Q: One histidine of the target lies on a strand, in a site rich in leucine, isoleucine and phenylalanine. The target is methylmalonyl-CoA epimerase from the Terrabacteria group, and the binder is a 94-residue minibinder.

Target sequence: MTSSAEHSRFLPPGDIHHIGIIVPDIAAAVADYRRLGFLAGETTRVPEQNVDIAAIRAGNSWIELMSPIDHDSGLGRFLANRGQGIHHVAYLVDDLRATLAGLAAGGVELIDREPRVGLHGWVIAFIHPRSCAGVLTELVERASTEAGH

Starting binder: SSSSSSSSSIIESLQRRKIRLAAAITYYRRYIGSDSSSSSDENKEDLENAFISGEAFEFATYKATYPKMSDEELYELLEKEVTKLEKEIEELQQ

A model of the two together, with the target as the first chain:
Amino acid sequence: MTSSAEHSRFLPPGDIHHIGIIVPDIAAAVADYRRLGFLAGETTRVPEQNVDIAAIRAGNSWIELMSPIDHDSGLGRFLANRGQGIHHVAYLVDDLRATLAGLAAGGVELIDREPRVGLHGWVIAFIHPRSCAGVLTELVERASTEAGH
Amino acid sequence: SSSSSSSSSIIESLQRRKIRLAAAITYYRRYIGSDSSSSSDENKEDLENAFISGEAFEFATYKATYPKMSDEELYELLEKEVTKLEKEIEELQQ
Repeated sequence: MTSSAEHSRFLPPGDIHHIGIIVPDIAAAVADYRRLGFLAGETTRVPEQNVDIAAIRAGNSWIELMSPIDHDSGLGRFLANRGQGIHHVAYLVDDLRATLAGLAAGGVELIDREPRVGLHGWVIAFIHPRSCAGVLTELVERASTEAGH
Repeated sequence: SSSSSSSSSIIESLQRRKIRLAAAITYYRRYIGSDSSSSSDENKEDLENAFISGEAFEFATYKATYPKMSDEELYELLEKEVTKLEKEIEELQQ
């Protein structure tokens, strides 16, 4: 008999949506990834989040290269104190509000208790690194864009 | 092509950083909830609108930068940074 536990909605996050990587020089980082054989998109400036970004497709996921525009900022401080490298990992979830409620009930320390709109219009929430082995973790609600025709 | 406006540009940069940091502190106090008098300080809708785009990401990044710091310790750190920025701006304006 097949276990009915696999029939329930998953509260746990699913596939990796993207990995955000902070670097001091985004052009140099783009060149590094191109030498590895990746196709990197154009660098885009996002002033409202104080970041230059470049997206790299990695299978069904993305690598999101980030460089602070103004180094006297949260991203700049991260770079200075933690060094370049992984800034956050983002996971796909089907129902972000339900997932956040379940995580909170389980004692997970949330930064965002409610979904909010993030970069690119994604519906997102952050989990505190203390609950994620020291890694800032983002949840991204899976888009139902199939109905957007 | 004038280069004579660099100190004004520096002051503007510091003011923007101060404003963003103050918004992050205000958002943090609201979600920490230890002081229920926040409704008497600033317009809640204006604060939420300012925090929708960039300030929430900034706050999450500060949490990632200092992952072992308590919420109270982080609040104190950020307040000190605002004070430092205010002093720096005052010095440049003299």

How do they meet?

A: That histidine is the target's H87, and the binder's third helix lies across it. All structures and binding effects here are computed, not measured. Each candidate is compared with the parent, the best design so far. Substitutions are always in the binder, and the partners they touch are in the target.

Q: Binder F57, in the third helix, rests against target Q49, L75, H87 and F126. What does F57→Y do?

A: Computed binding goes down, and no reliable pose emerges. Tyrosine adds only a hydroxyl, which may be costly to bury in this largely nonpolar pocket.

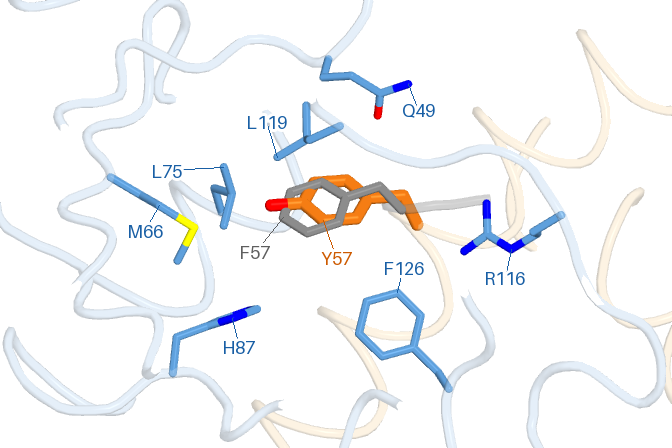
F57→Y near target Q49, L75, H87 and F126, with the old side chain gray, the new one orange and target residues blue. These views use one predicted model apiece and draw its polar contacts as dashes; the text counts only contacts that most of the models share.

Q: On the same helix, T65 touches target F78 and N81. What about T65→D?

A: It lowers computed binding and leaves the placement uncertain. Trading a methyl group for a charge beside F78 may be unfavorable in this parent.

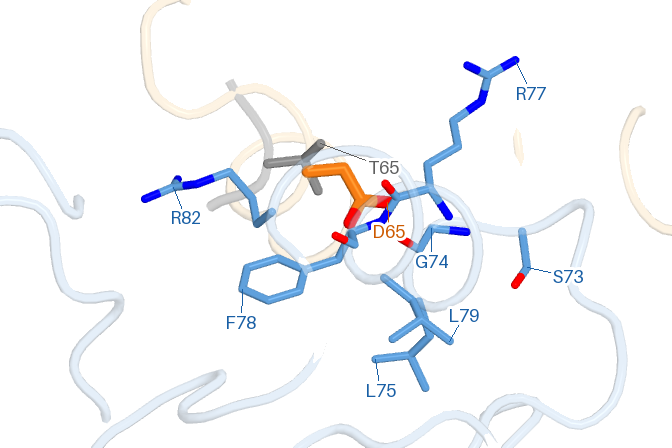
T65→D, laid onto the parent's pose, near target R77, F78 and R82.

Q: Next is I52→V/S53→N/E55→Q/T65→D, all in the third helix. I52 grazes target V117, S53 grazes Q49, E55 has no steady partner, and T65 meets F78 and N81.

A: Computed binding goes down, with no dependable pose. T65→D is unfavorable alone in this parent, so the other substitutions need not be at fault.

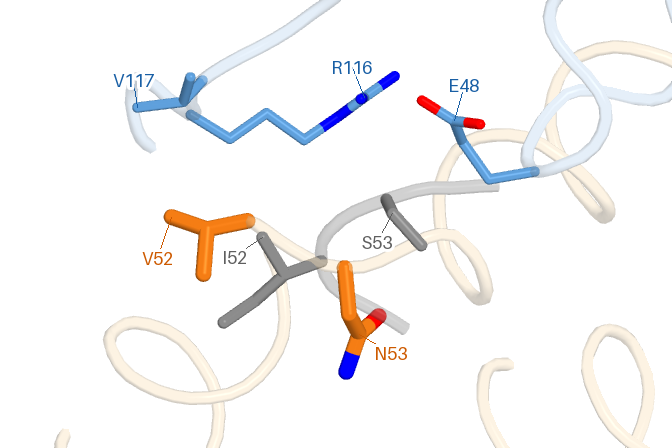
S53→N and I52→V, laid onto the parent's pose, near target E48, R116 and V117.

Q: And Y31→F/E58→R/A64→I/T65→I? Y31, in the first helix, brushes target R113. E58 hydrogen-bonds to the G74 backbone, A64 touches F78 and L136 and bonds to R82 through its backbone, and T65 lies against F78 and N81.

A: Down goes computed binding, and the pose is unresolved. Crowding at 64 or the charge reversal at 58 could be responsible, but neither is isolated.

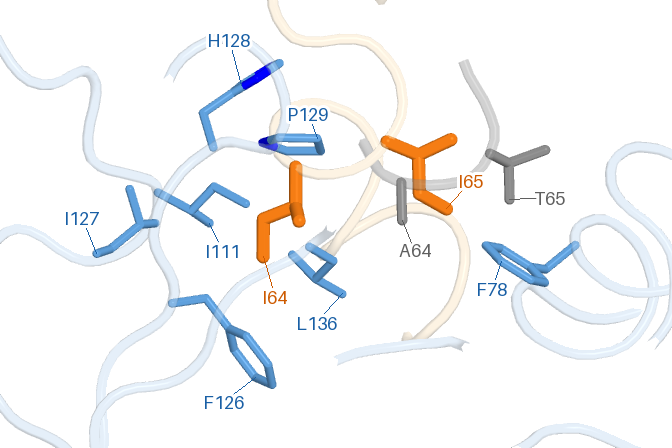
T65→I and A64→I, laid onto the parent's pose, near target F78, F126 and L136.

Q: How does S53→Y/T61→H/Y66→T fare? S53 skims target Q49, and loop residue Y66 skims R77 and N81. T61 sits against G74, L75 and H87, hydrogen-bonding to the histidine.

A: Computed binding drops, without a trustworthy pose. A ring may not fit the snug spot threonine fills at 61, though the other substitutions could contribute.

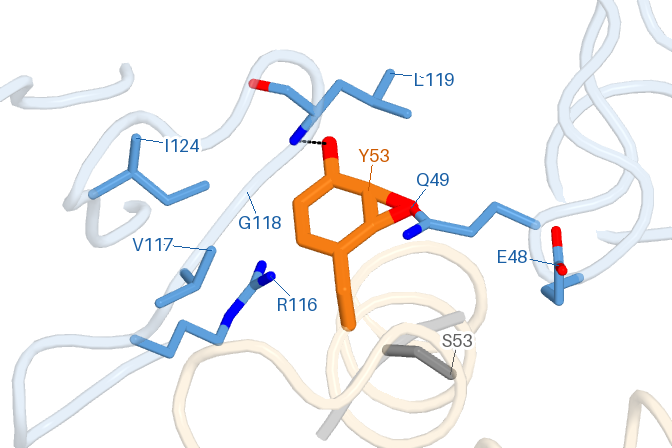
S53→Y near target E48, Q49, R116 and V117.

Q: In I32→L/L47→K/A50→P/K63→A, only K63 starts with steady partners, target I111 and H128. What happens?

A: Computed binding goes up sharply, and this becomes the parent. A63 nestles against target H128 and P129, L32 brushes L110 and I111, and K47 and P50 make no steady contact. Binder R20, Y27 and T65 gain contact with target S73, I111 and R77, respectively. Removing a long, charged side chain may let the helix settle, while proline may steady its start, but the credit belongs to the set.

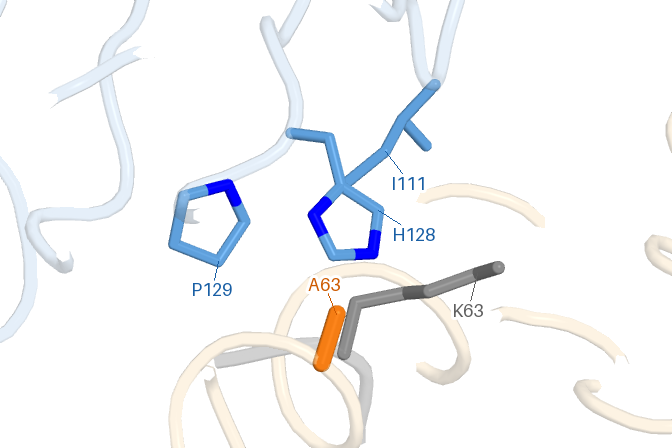
K63→A near target I111, H128 and P129.

Q: D41, in the binder's second helix, has no lasting target contact. Does D41→E matter?

A: Computed binding holds steady, and the parent stays. Glutamate keeps the charge and likewise finds no partner.

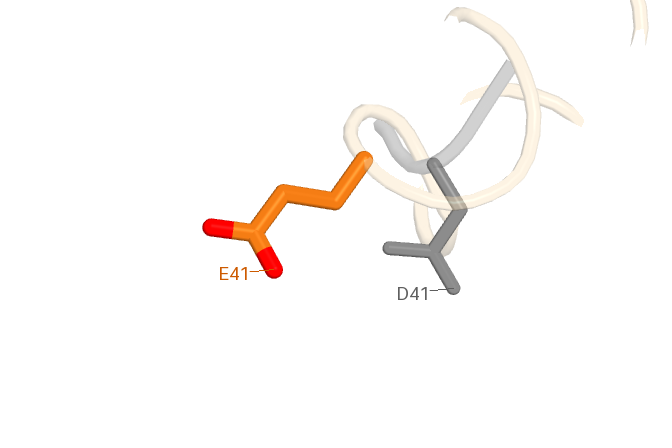
D41→E, with the old binder laid onto the new pose and no target residue close enough to draw.

Q: Consider Y27→F/N43→T/Y62→F/T65→D. Y27, in the first helix, touches target I111 and hydrogen-bonds to its backbone and to D112. N43 has no steady partner, Y62 leans on G74 and R77, and T65 on R77, F78 and N81.

A: Computed binding falls steeply, and no convincing pose remains. Two hydroxyls vanish and a charge arrives beside F78, but their effects cannot be separated.

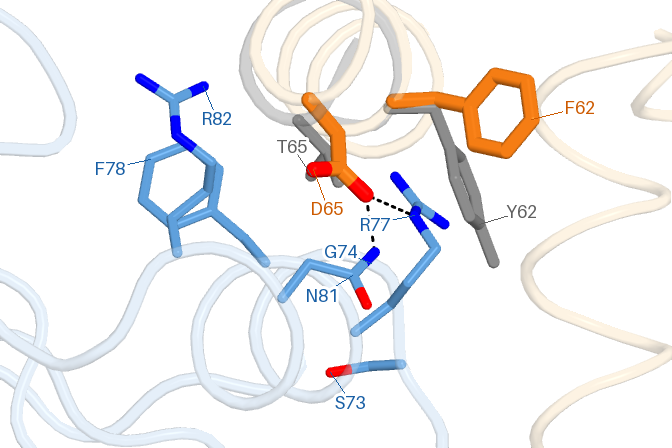
T65→D and Y62→F near target G74, R77, F78 and N81.

Q: A64 is tucked against target F78 and L136. What comes of A64→Y alone?

A: A large drop in computed binding, with no settled pose. The space probably cannot take a rigid aromatic ring.

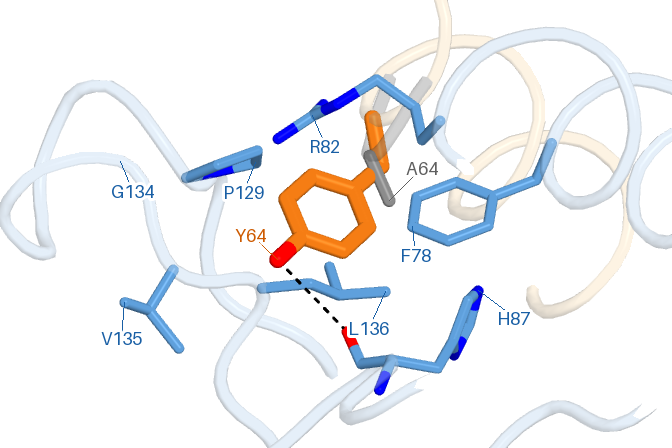
A64→Y near target F78, H87, G134 and L136.

Q: D71, in the binder's fourth helix, hydrogen-bonds to target H128. What about D71→S?

A: Computed binding goes up, making this the parent. S71 hydrogen-bonds to target E109 through both side chain and backbone. Binder R16 gains a salt bridge to target D72, while T65 loses touch with R77. A hydroxyl donor likely suits the acidic E109 better than another negative charge does.

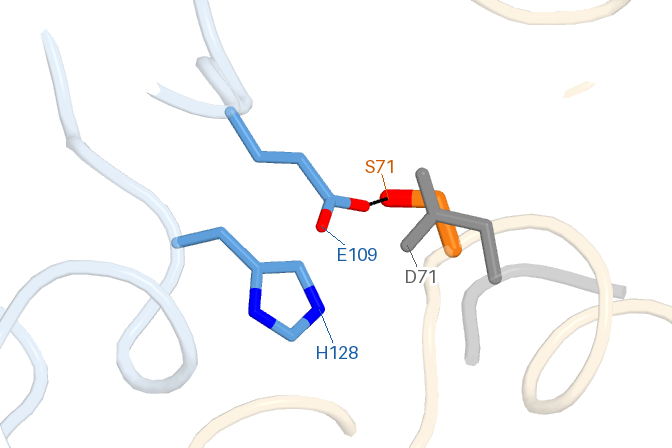
D71→S near target E109 and H128.

Q: Then comes L32→F/A60→V/T65→S/P67→F. L32 contacts target I111 and R113, with a backbone bond to the latter. A60 meets I111, F126 and L136, T65 meets F78 and N81, and loop residue P67 meets P129 and G134.

A: Computed binding goes down a long way. F32 only grazes R113, V60 keeps the same partners, S65 touches F78 and hydrogen-bonds to N81, and F67 adds R82. Binder Y27 loses target I111, which binder Y28 picks up. The bulkier side chains may shift the first helix, though no single cause stands out.

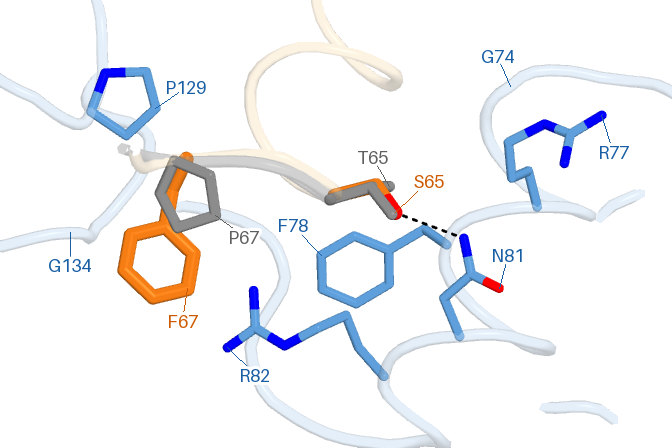
P67→F and T65→S near target F78, N81, R82 and P129.

Q: What of R20→H/Y27→F/D41→E? R20, in the first helix, touches target N50 and S73. Y27 has its contact with I111 and its hydrogen bonds to I111 and D112, while D41 has no partner.

A: Computed binding rises, and all three substitutions carry forward. H20 keeps N50 and S73, adds D70 and D72, and hydrogen-bonds to D70. F27 still rests on I111 without the hydrogen bonds, so those appear dispensable. A compact ring may fit the target's acidic loop better than arginine. D41→E alone is neutral, which points to the other two without separating them.

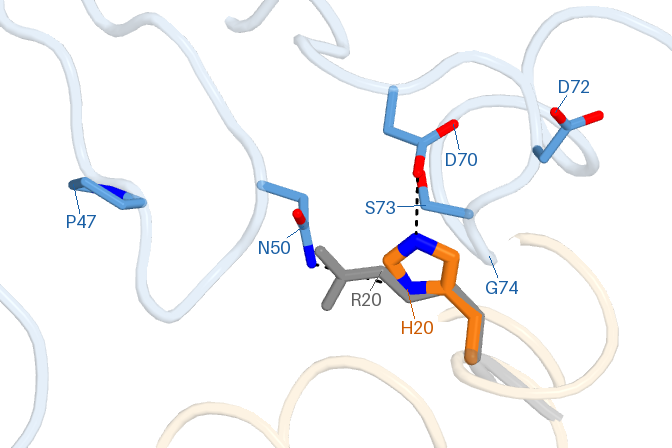
R20→H near target N50, D70, D72 and S73.

Q: Binder R17 forms a salt bridge with target D72 but also lies near the positive R77. How about R17→K?

A: Computed binding is essentially unchanged, so R17 stays. Lysine touches D72 without the salt bridge or the close approach to R77, and the loss and relief may cancel.

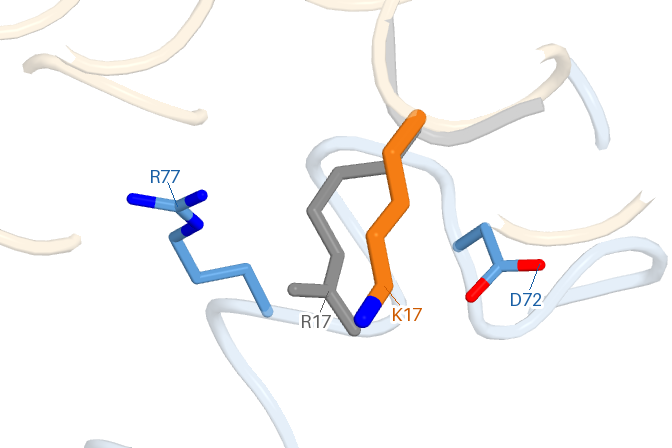
R17→K near target D72 and R77.

Q: And Y31→F/T65→D/K84→E? Y31 bonds through its backbone to target R113. T65 touches F78 and N81, with a backbone bond to R82, and K84 in the fourth helix has no steady partner.

A: Computed binding stays about level, and the parent is kept. F31 retains the backbone bond, and E84 finds no partner. D65 keeps threonine's contacts and adds a salt bridge to R77 and a hydrogen bond to N81, while binder Y66 loses its bond to N81. Aspartate's earlier cost thus seems to depend on context, and here its new partners may offset it.

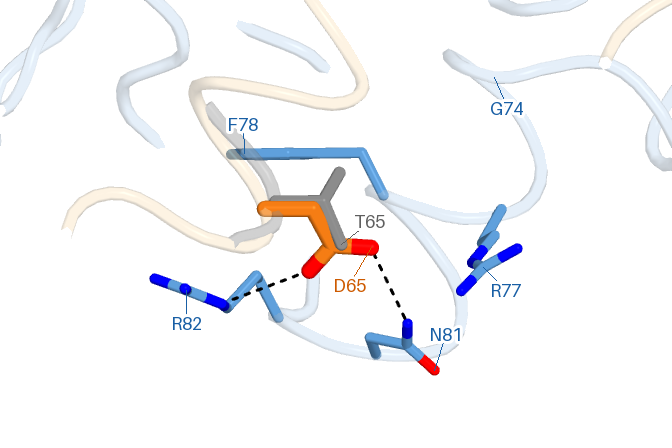
T65→D near target R77, F78, N81 and R82.

Q: Take L21→I/L32→A/Y66→T/S70→V. L21 grazes target R77, L32 rests on R113, Y66 lies against R77 and hydrogen-bonds to it and N81, and loop residue S70 brushes E109, H128 and R130.

A: Computed binding plunges, and the binder has no credible placement. Shortening Y66 and L32 plausibly removes useful contacts, though neither is tested alone.

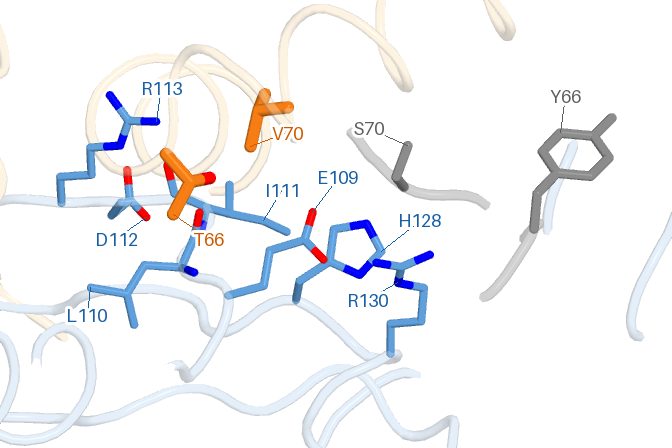
Y66→T and S70→V, laid onto the parent's pose, with target E109, H128 and R130.

Q: What follows from F27→I/Y31→F/Y62→L/A64→Q? F27 touches target I111, Y62 touches G74 and R77, and A64 touches F78 and L136. Y31 and A64 bond through their backbones to R113 and R82, respectively.

A: Computed binding goes down. I27 loses steady contact, L62 only skims R77, and F31 keeps its bond. Flexible Q64 finds room, adding H87 and V135 and hydrogen-bonding to the backbones of G134 and L136. The lost aromatic packing at 27 and 62 may outweigh those additions.

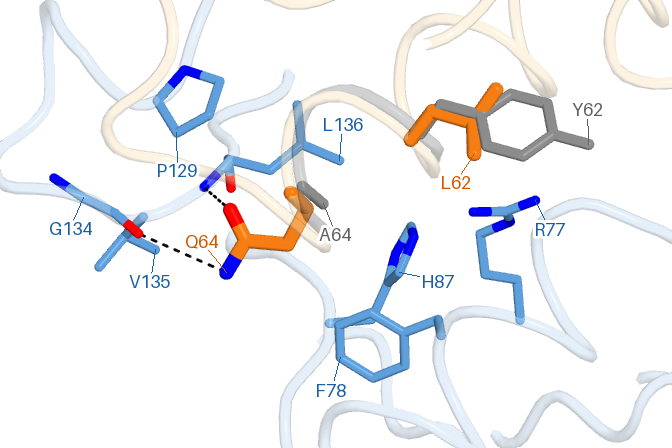
A64→Q and Y62→L near target R77, F78, G134 and L136.

Q: And R17→T/Y31→L/A56→K/F57→S? R17 pairs with target D72, Y31 has its backbone bond to R113, A56 touches R116, and F57 sits among Q49, L75, H87 and F126.

A: The fall in computed binding is large, with no reliable pose. Serine would leave the phenylalanine pocket empty, and lysine would put a positive charge beside R116. Either could contribute, as could losing the salt bridge.

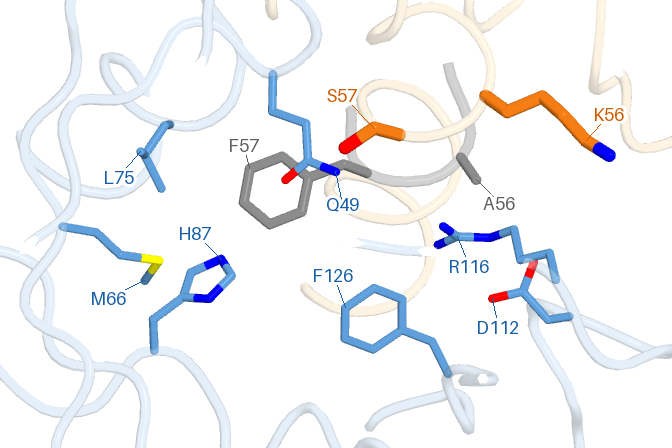
F57→S and A56→K, laid onto the parent's pose, near target L75, H87, R116 and F126.

Q: Which design comes out best overall?

A: The current parent, whose computed binding is far above the start's and whose modelled interface is confident. It carries R20→H/Y27→F/I32→L/D41→E/L47→K/A50→P/K63→A/D71→S.

Final binder: SSSSSSSSSIIESLQRRKIHLAAAITFYRRYLGSDSSSSSEENKEDKENPFISGEAFEFATYAATYPKMSSEELYELLEKEVTKLEKEIEELQQ

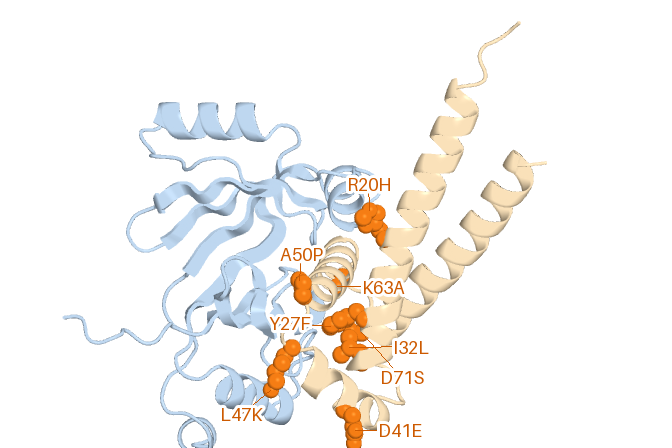
The final complex, with the target pale blue, the binder pale orange and side chains that differ from the start as orange spheres.

Q: What does this target want from a binder?

A: The predictions favor a closely fitted third helix: phenylalanine at binder 57 against target L75, H87 and F126, threonine at 61 bonding to H87, and alanines at 60, 63 and 64. Around that core they favor aromatic rings at binder 27, 62 and 66, facing target I111 and R77, and leucine at 32 beside R113. At the polar rim they favor histidine at binder 20 for target D70, a positive residue at 17 for D72, and serine at 71 for E109.

The clearest things to avoid, by these predictions, are tyrosine at binder 57 or 64 and an acid at 71. Aspartate at 65 is at best neutral, so threonine is the safer choice. Single substitutions support the preferences at 57, 64, 65 and 71, while most others rest on grouped changes and modelled contacts.